A surface that mixes oily and charged side chains asks two things of a binder. The oily groups are best covered, but covering them can strip water from the charges nearby, which then need new partners. The site considered here, on a bacterial DUF488 domain-containing protein, posed that problem: it was mostly helical, with isoleucines set among acidic residues, small polar residues and a lysine.

The target sequence was: MRIYTIGFSKKSAEQFFGLLQNNNVTKLIDVRLNTQSQLSGFAKGRDLAYFLKKICNIEYKHFPELAPSKELLNDYRKKFITWEEYVIIYNSLISKRNKLQSFQVEHFVNACLLCSEATPEQCHRRLAAEFLAEFDSRLEIIHL

The binder was a nanobody (VHH), which started as: EVQLVESGGGLVQAGGSLRLSCVASGIILEDHVMAWYRQPPGNERDWVATIDDPYTAYADSVKGRFTVSRDNAKNTLYLQMNSLEPEDTATYYCWDYNNRIWGQGTLVTVSS

Here is the predicted structure of the unmutated complex.
């Protein structure tokens, strides 16, 4: 059983959609707080859903329950907190959300978590994948 | 009214140990993300440790020497500091992330 993560920064549309197709991803789960940002043309949520369907036949879902809070995101962007502090606060935040206490891990099998960052090391998509994997040890995390 | 009161600071020789306490009132400490920060003389506040059970994290400079914990029955946050170095000299502050509230601080002085 596999769960994937991907970021759109520093990827062409060809690279981004090719990675999803080559790994047989069935669903893209957007864990960004704001999906309508102008950071990348193909990654704007409404347009991304269309491209996923047309290019890859992949379902798109925005899942803000795995997004950071506005305050946490702002604190990190403004460098008021370190990445290490962010990790603790993010993990605490998502562990307390009611929807995540009753979700079904099967919804994330062969899904790919989306955030903006080019690499997973300092991105909440990695933390989210690690949180989900705690519920089923057979779930292998693959960062694309 | 939320209050955080630190205690347990003092003068200690290098290699020694101290335990700091932060007693909280006006909150249930167990429900909050709590942290320790320190401010060396003439410098800005630096992050030390964060706890929200079962999760803890530490700054690289204190890993293996400091332990953050809490006693929920006493509504108290602790910082156990072992193998103290002169560079650990600072005023130590308790921080309630959820309410954005600082304690008044407790001074730790580590002599060589």
């Amino acid at each position: 059983m596999r769960i994937y993560t991907i970021g759109f920064s520093k990827k062409s549309a060809e690279q981004f959609f090719g990675l999803l197709q080559n790994n047989n991803v069935t669903k893209l789960i957007d864990v960004r707080l704001n999906t309508q940002s102008q950071l990348s043309g193909f990654a704007k949520g409404r347009d991304l859903a269309y491209f996923l369907k047309k290019i890859c036949n992949i379902e798109y879902k925005h899942f803000p329950e795995l997004a950071p809070s506005k305050e946490l995101l702002n604190d990190y962007r403004k460098k008021f907190i370190t990445w290490e502090e962010y990790v603790i606060i993010y993990n605490s935040l998502i562990s307390k959300r009611n929807k995540l206490q009753s979700f079904q891990v099967e919804h994330f099998v062969n899904a790919c978590l989306l955030c903006s960052e080019a690499t997973p090391e300092q991105c909440h998509r990695r933390l989210a994948a690690e949180f989900l994997a705690e519920f089923d040890s057979r779930l292998e995390i693959i960062h694309l | 009214e939320v209050q955080l009161v630190e205690s347990g600071g003092g003068l200690v020789q290098a290699g020694g140990s101290l335990r700091l306490s932060c007693v909280a009132s006006g909150i249930i400490l167990e429900d909050h993300v709590m942290a320790w920060y320190r401010q060396p003389p003439g410098n800005e506040r630096d992050w030390v440790a964060t706890i929200d059970d079962p999760y803890t994290a530490y700054a690289d400079s204190v890993k293996g020497r400091f332990t953050v914990s809490r006693d929920n029955a006493k509504n108290t946050l602790y910082l156990q500091m072992n193998s103290l170095e002169p560079e650990d000299t600072a005023t130590y502050y308790c921080w309630d992330y959820n309410n954005r509230i600082w304690g008044q601080g407790t001074l730790v002085t580590v002599s060589s």

Structures and outcomes alike were computed, with no binding measurements behind them. Residues are numbered sequentially along each chain, not by an antibody scheme. Each variant was compared with the parent sequence, meaning the best design up to that point. At the outset, the nanobody could not be placed on the target with confidence.

T56I, in the binder's CDR2 loop, left the score essentially unchanged. The new isoleucine grazed the target's Ile88, but so light a touch between hydrophobic groups apparently added little, and the mutation was not kept.

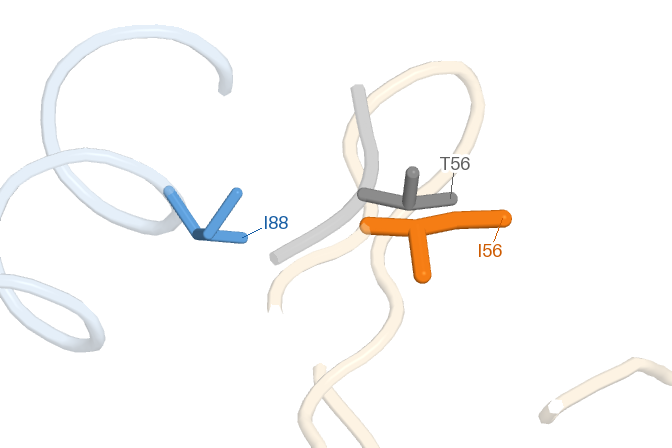
T56I beside the target's Ile88, with the old side chain in gray, the new one in orange and target residues in blue, as in all the close-ups. Dashes in these pictures mark polar contacts in a single prediction; the description keeps to bonds found in a majority of the models.

Y55S, one position earlier in CDR2, underperformed in silico. Neither this variant nor its parent had a dependable binding mode, so no particular contact could be blamed. Serine retains a hydroxyl but gives up the broad aromatic ring, which may have been useful surface.

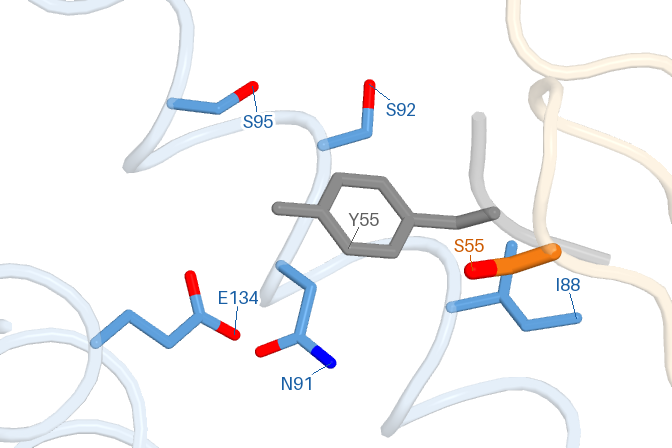
Y55S with target residues Ile88, Asn91, Ser92 and Ser95.

Pairing D31Y in CDR1 with Y55T was also inferior by the score, and the complex remained uncertain. The result fitted a preference for a ring at binder position 55, although the exchange of an acid for an aromatic at position 31 could have contributed.

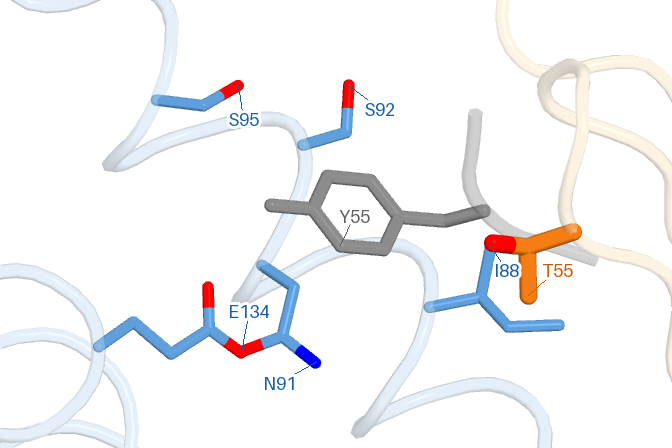
Y55T with target residues Ile88, Asn91, Ser92 and Ser95.

A57G, in CDR2, was predicted to boost binding and became the parent sequence. The nanobody now had a defined placement, in which Gly57 made only glancing contact with the target's Ile88. That touch seemed too small to explain the gain. Removing a methyl group may have made room near the helix, or glycine's backbone freedom may have let the loop settle.

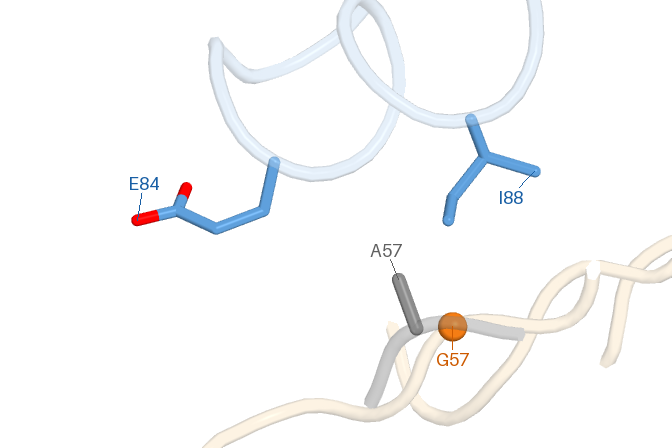
A57G near the target's Glu84 and Ile88.

T50N, at the start of CDR2, scored far below the new parent. The binder's Thr50 had rested against the target's Ile88, and with asparagine the model could no longer settle on a placement. Threonine offers a methyl group to a hydrophobic neighbour, whereas an amide is probably a poor partner for one.

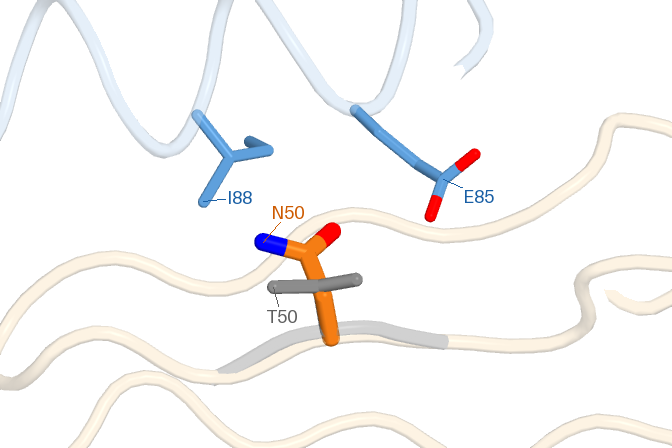
T50N laid onto the parent's pose, with the target's Glu85 and Ile88.

For Y97H, in CDR3, the predicted effect was negative. The binder's Tyr97 had done two jobs, hydrogen bonding to the target's Asp75 while lying against both that residue and Ile89. The histidine variant had no reliable docking. Its ring is smaller and more polar, and it may have lacked the reach to serve both the acid and the isoleucine.

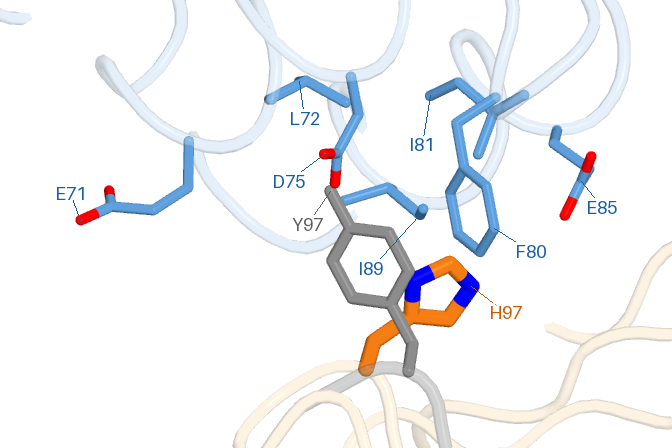
Y97H with target residues including Asp75, Glu85 and Ile89.

Combining G57A with Y97R was predicted to diminish binding sharply, and the placement became uncertain. This variant undid the helpful glycine near the target's Ile88 and removed the tyrosine that met Asp75 and Ile89. Arginine can in principle pair with aspartate, but any such benefit did not rescue the combination. How much each mutation cost was unclear.

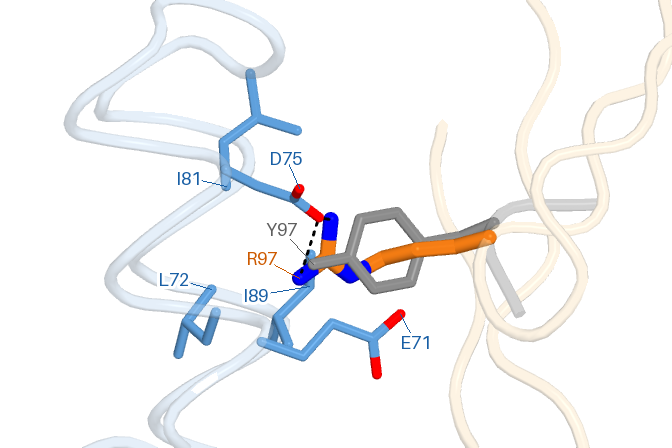
Y97R with target residues including Asp75, Ile81 and Ile89.

Y55E together with R100L underperformed by a wide margin in silico. In the parent, the binder's Tyr55 lay across the target's Asn91 and Ser92, while Arg100 in CDR3 formed a salt bridge with Asp75. The variant had no trustworthy binding mode. Glutamate lacks a flat ring and leucine cannot pair with an acid, so either loss could have been responsible.

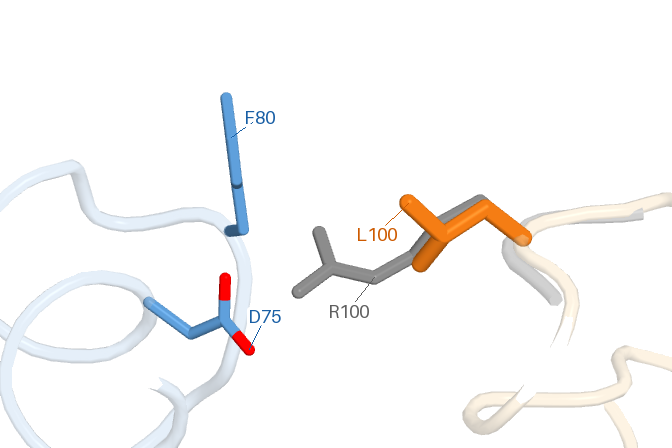
R100L laid onto the parent's pose, with the target's Asp75 and Phe80.

T50V scored below the parent and left the complex poorly defined. Valine has nearly the shape of threonine, with a methyl in place of the hydroxyl, so it might have been expected to suit the target's Ile88. The contacts did not explain the loss. Taken with the asparagine result, it suggested that binder position 50 benefited from both threonine's branched shape and its hydroxyl.

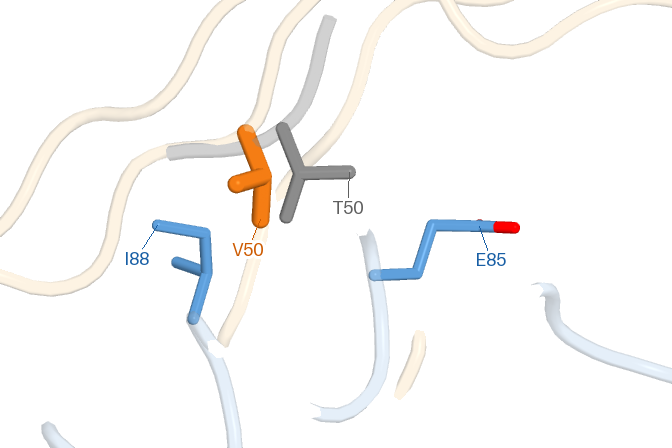
T50V near the target's Glu85 and Ile88.

G57Y was greatly inferior by the score. Glycine's light contact with the target's Ile88 gave way to a model with no convincing placement. Since even alanine had fared worse than glycine here, the likely explanation was that this part of CDR2 had little room for a side chain, or needed a backbone shape that glycine adopts most easily.

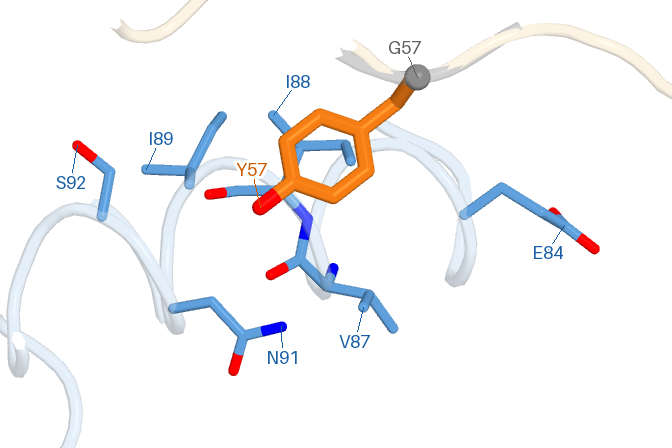
G57Y laid onto the parent's pose, with target residues including Glu84, Ile88 and Ser92.

D53N, also in CDR2, made no real difference in silico and was not adopted. The binder's Asp53 had only brushed the target's Lys96, and asparagine made no persistent contact at all. Removing a negative charge near a lysine might seem costly, but these two had apparently not formed an important pair.

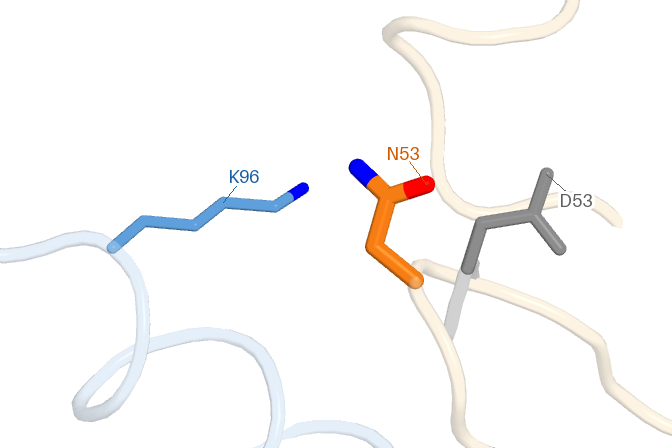
D53N near the target's Lys96.

The predicted effect of Y55K with R100V was strongly negative, and no clear docking survived. Once again the binder lost both the ring over the target's Asn91 and Ser92 and the salt bridge to Asp75. A positive charge at position 55 rescued this double loss no better than a negative one had, though the importance of Arg100 alone remained untested.

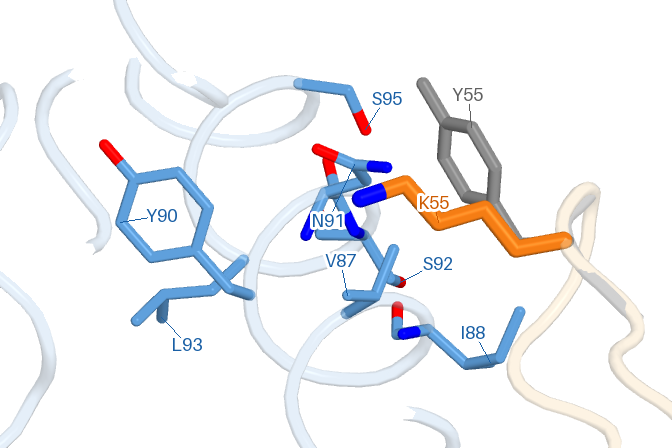
Y55K laid onto the parent's pose, with target residues including Ile88, Asn91 and Ser92.

D52I combined with G57Y scored far below the parent, again without a credible placement. The binder's Asp52 had sat against the target's Ser92, hydrogen bonded to it and formed a salt bridge with Lys96. An isoleucine side chain can make neither polar interaction. However, G57Y had been very damaging by itself, so this variant could not show what losing the aspartate cost.

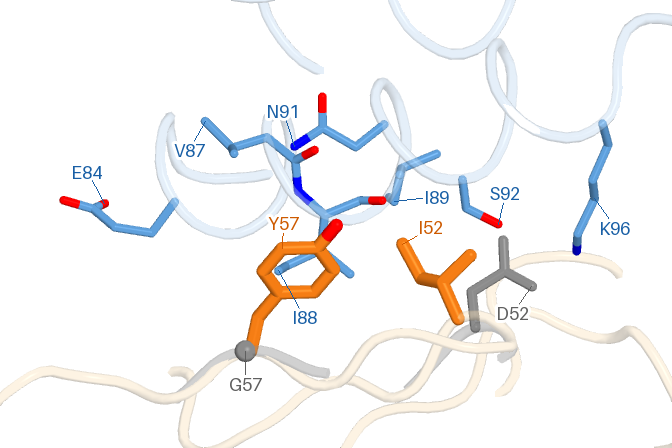
D52I and G57Y laid onto the parent's pose, with target residues including Ile88, Ser92 and Lys96.

I28T and V33A, both in CDR1, together outperformed the parent by a wide margin in silico, and both were carried forward. Position 28 had no lasting contact with the target before or after, and position 33 skimmed Ile89 as either valine or alanine. The new interaction appeared in CDR2, where the backbone of the binder's Asp53 gained a hydrogen bond to the target's Ser92. Smaller CDR1 side chains may have let the neighbouring loop sit better, but neither mutation could be credited alone.

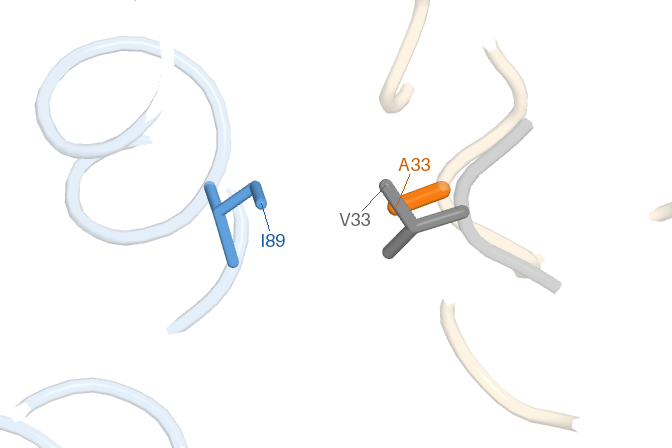
V33A beside the target's Ile89.

D53G scored level with this parent and was set aside. The backbone hydrogen bond from binder position 53 to the target's Ser92 faded to a slight touch, and Asp52 lost its own backbone bond to the same serine. The contacts did not explain why this cost so little. As with asparagine, the result implied that the Asp53 side chain was dispensable.

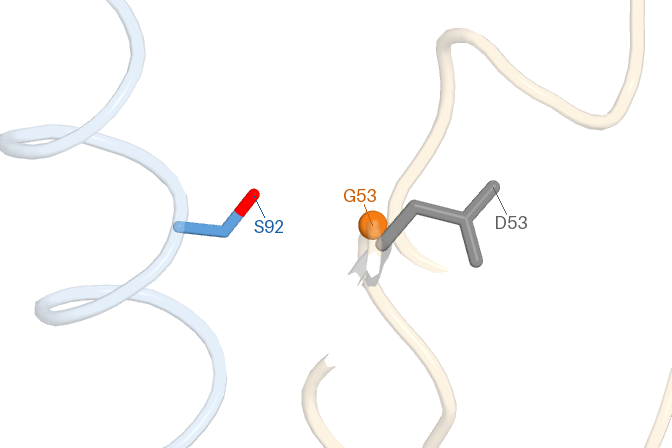
D53G beside the target's Ser92.

A33N with Y55F was predicted to diminish binding substantially. Asn33 still just reached the target's Ile89, and Phe55 kept the contacts with Asn91 and Ser92 while adding Ser95. Elsewhere, the binder's Asp53 lost its backbone bond to Ser92, and Tyr97 left Asp75 to hydrogen bond with Glu85. A larger, polar residue beside an isoleucine may have disturbed the fit, or the missing tyrosine hydroxyl may have mattered. Either way, a ring that touched more of the target was no guarantee of a better design.

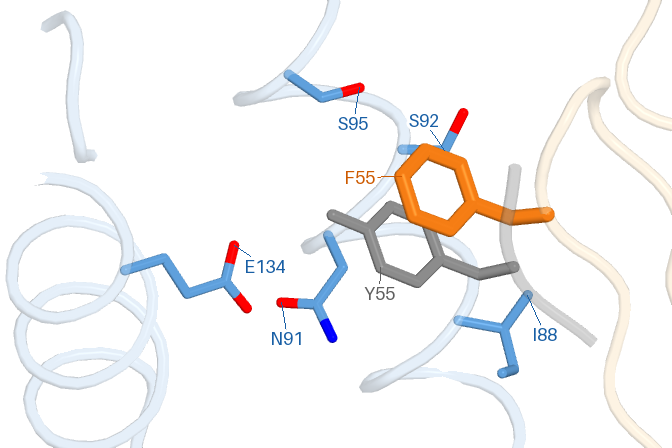
Y55F with target residues Ile88, Asn91, Ser92 and Ser95.

Y97D underperformed heavily in silico, leaving the nanobody without a well-defined position. It removed the ring that had met the target's Ile89 and the hydroxyl that had bonded to Asp75. It also put a negative charge near that acid, so repulsion probably compounded the loss of reach and surface already suspected with histidine.

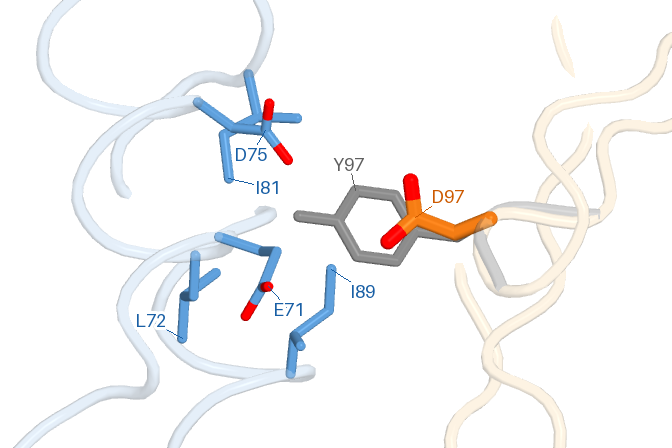
Y97D laid onto the parent's pose, with target residues including Glu71, Asp75 and Ile89.

N99S, in CDR3, was superior by the score and was kept. Neither asparagine nor serine made sustained contact with the target, so the effect was presumably indirect, perhaps through the shape of the loop. The binder's Tyr97 gave up its contacts with Asp75 and hydrogen bonded to Glu85 instead, while staying against Ile89. The same switch had appeared in the much poorer A33N and Y55F variant, so it could not by itself account for the gain.

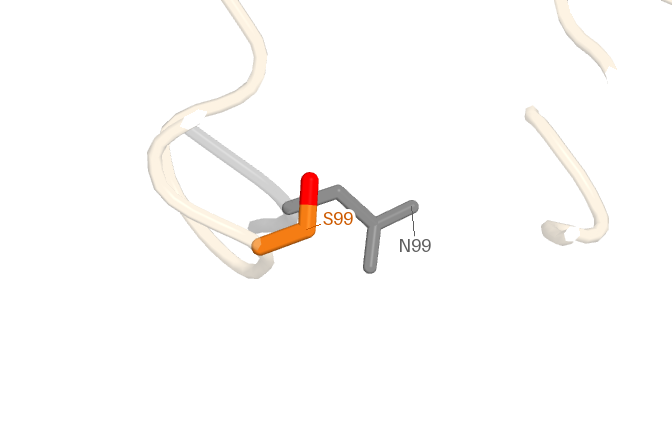
N99S, with no target residue close enough to be drawn.

The best design overall carried I28T, V33A, A57G and N99S. It scored far above the start and had a confidently predicted interface.

Its sequence was: EVQLVESGGGLVQAGGSLRLSCVASGITLEDHAMAWYRQPPGNERDWVATIDDPYTGYADSVKGRFTVSRDNAKNTLYLQMNSLEPEDTATYYCWDYNSRIWGQGTLVTVSS

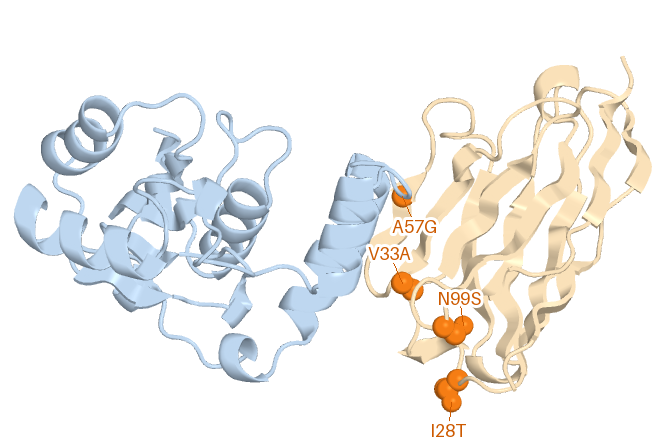
The whole final complex, with the target in pale blue, the binder in pale orange and the side chains that differ from the start as orange spheres.

The predictions favored a binder that covered the target's two central isoleucines and supplied polar partners around them. Ile88 was met by the binder's Thr50 and by framework Trp47, which also lay against Glu84 and Glu85. Ile89 was met by the ring of Tyr97, whose hydrogen bond to Glu85 was joined by another from framework Tyr37. Further along the helix, the binder's Tyr55 covered Asn91 and Ser92, and the backbones of Asp52 and Asp53 bonded to Ser92, with that of Asp53 also reaching Lys96. Two salt bridges flanked this patch, from the binder's Asp52 to Lys96 and from its Arg100 to Asp75.

For the binder, that meant threonine at 50, tyrosine at 55 and 97, and probably an acid at 52 and a base at 100, although those charges were never changed alone and the framework aromatics were never varied. The predictions also favored glycine at 57, serine at 99 and the pairing of Thr28 with Ala33, while positions 53 and 56 tolerated the changes tried. They argued against bulk at 57, against asparagine or valine at 50, and against trading either loop tyrosine for a smaller or charged residue, especially an acid at 97. Every retained mutation made a side chain smaller at a position with little or no target contact, which suggested that this site rewarded giving the existing contact residues room to fit.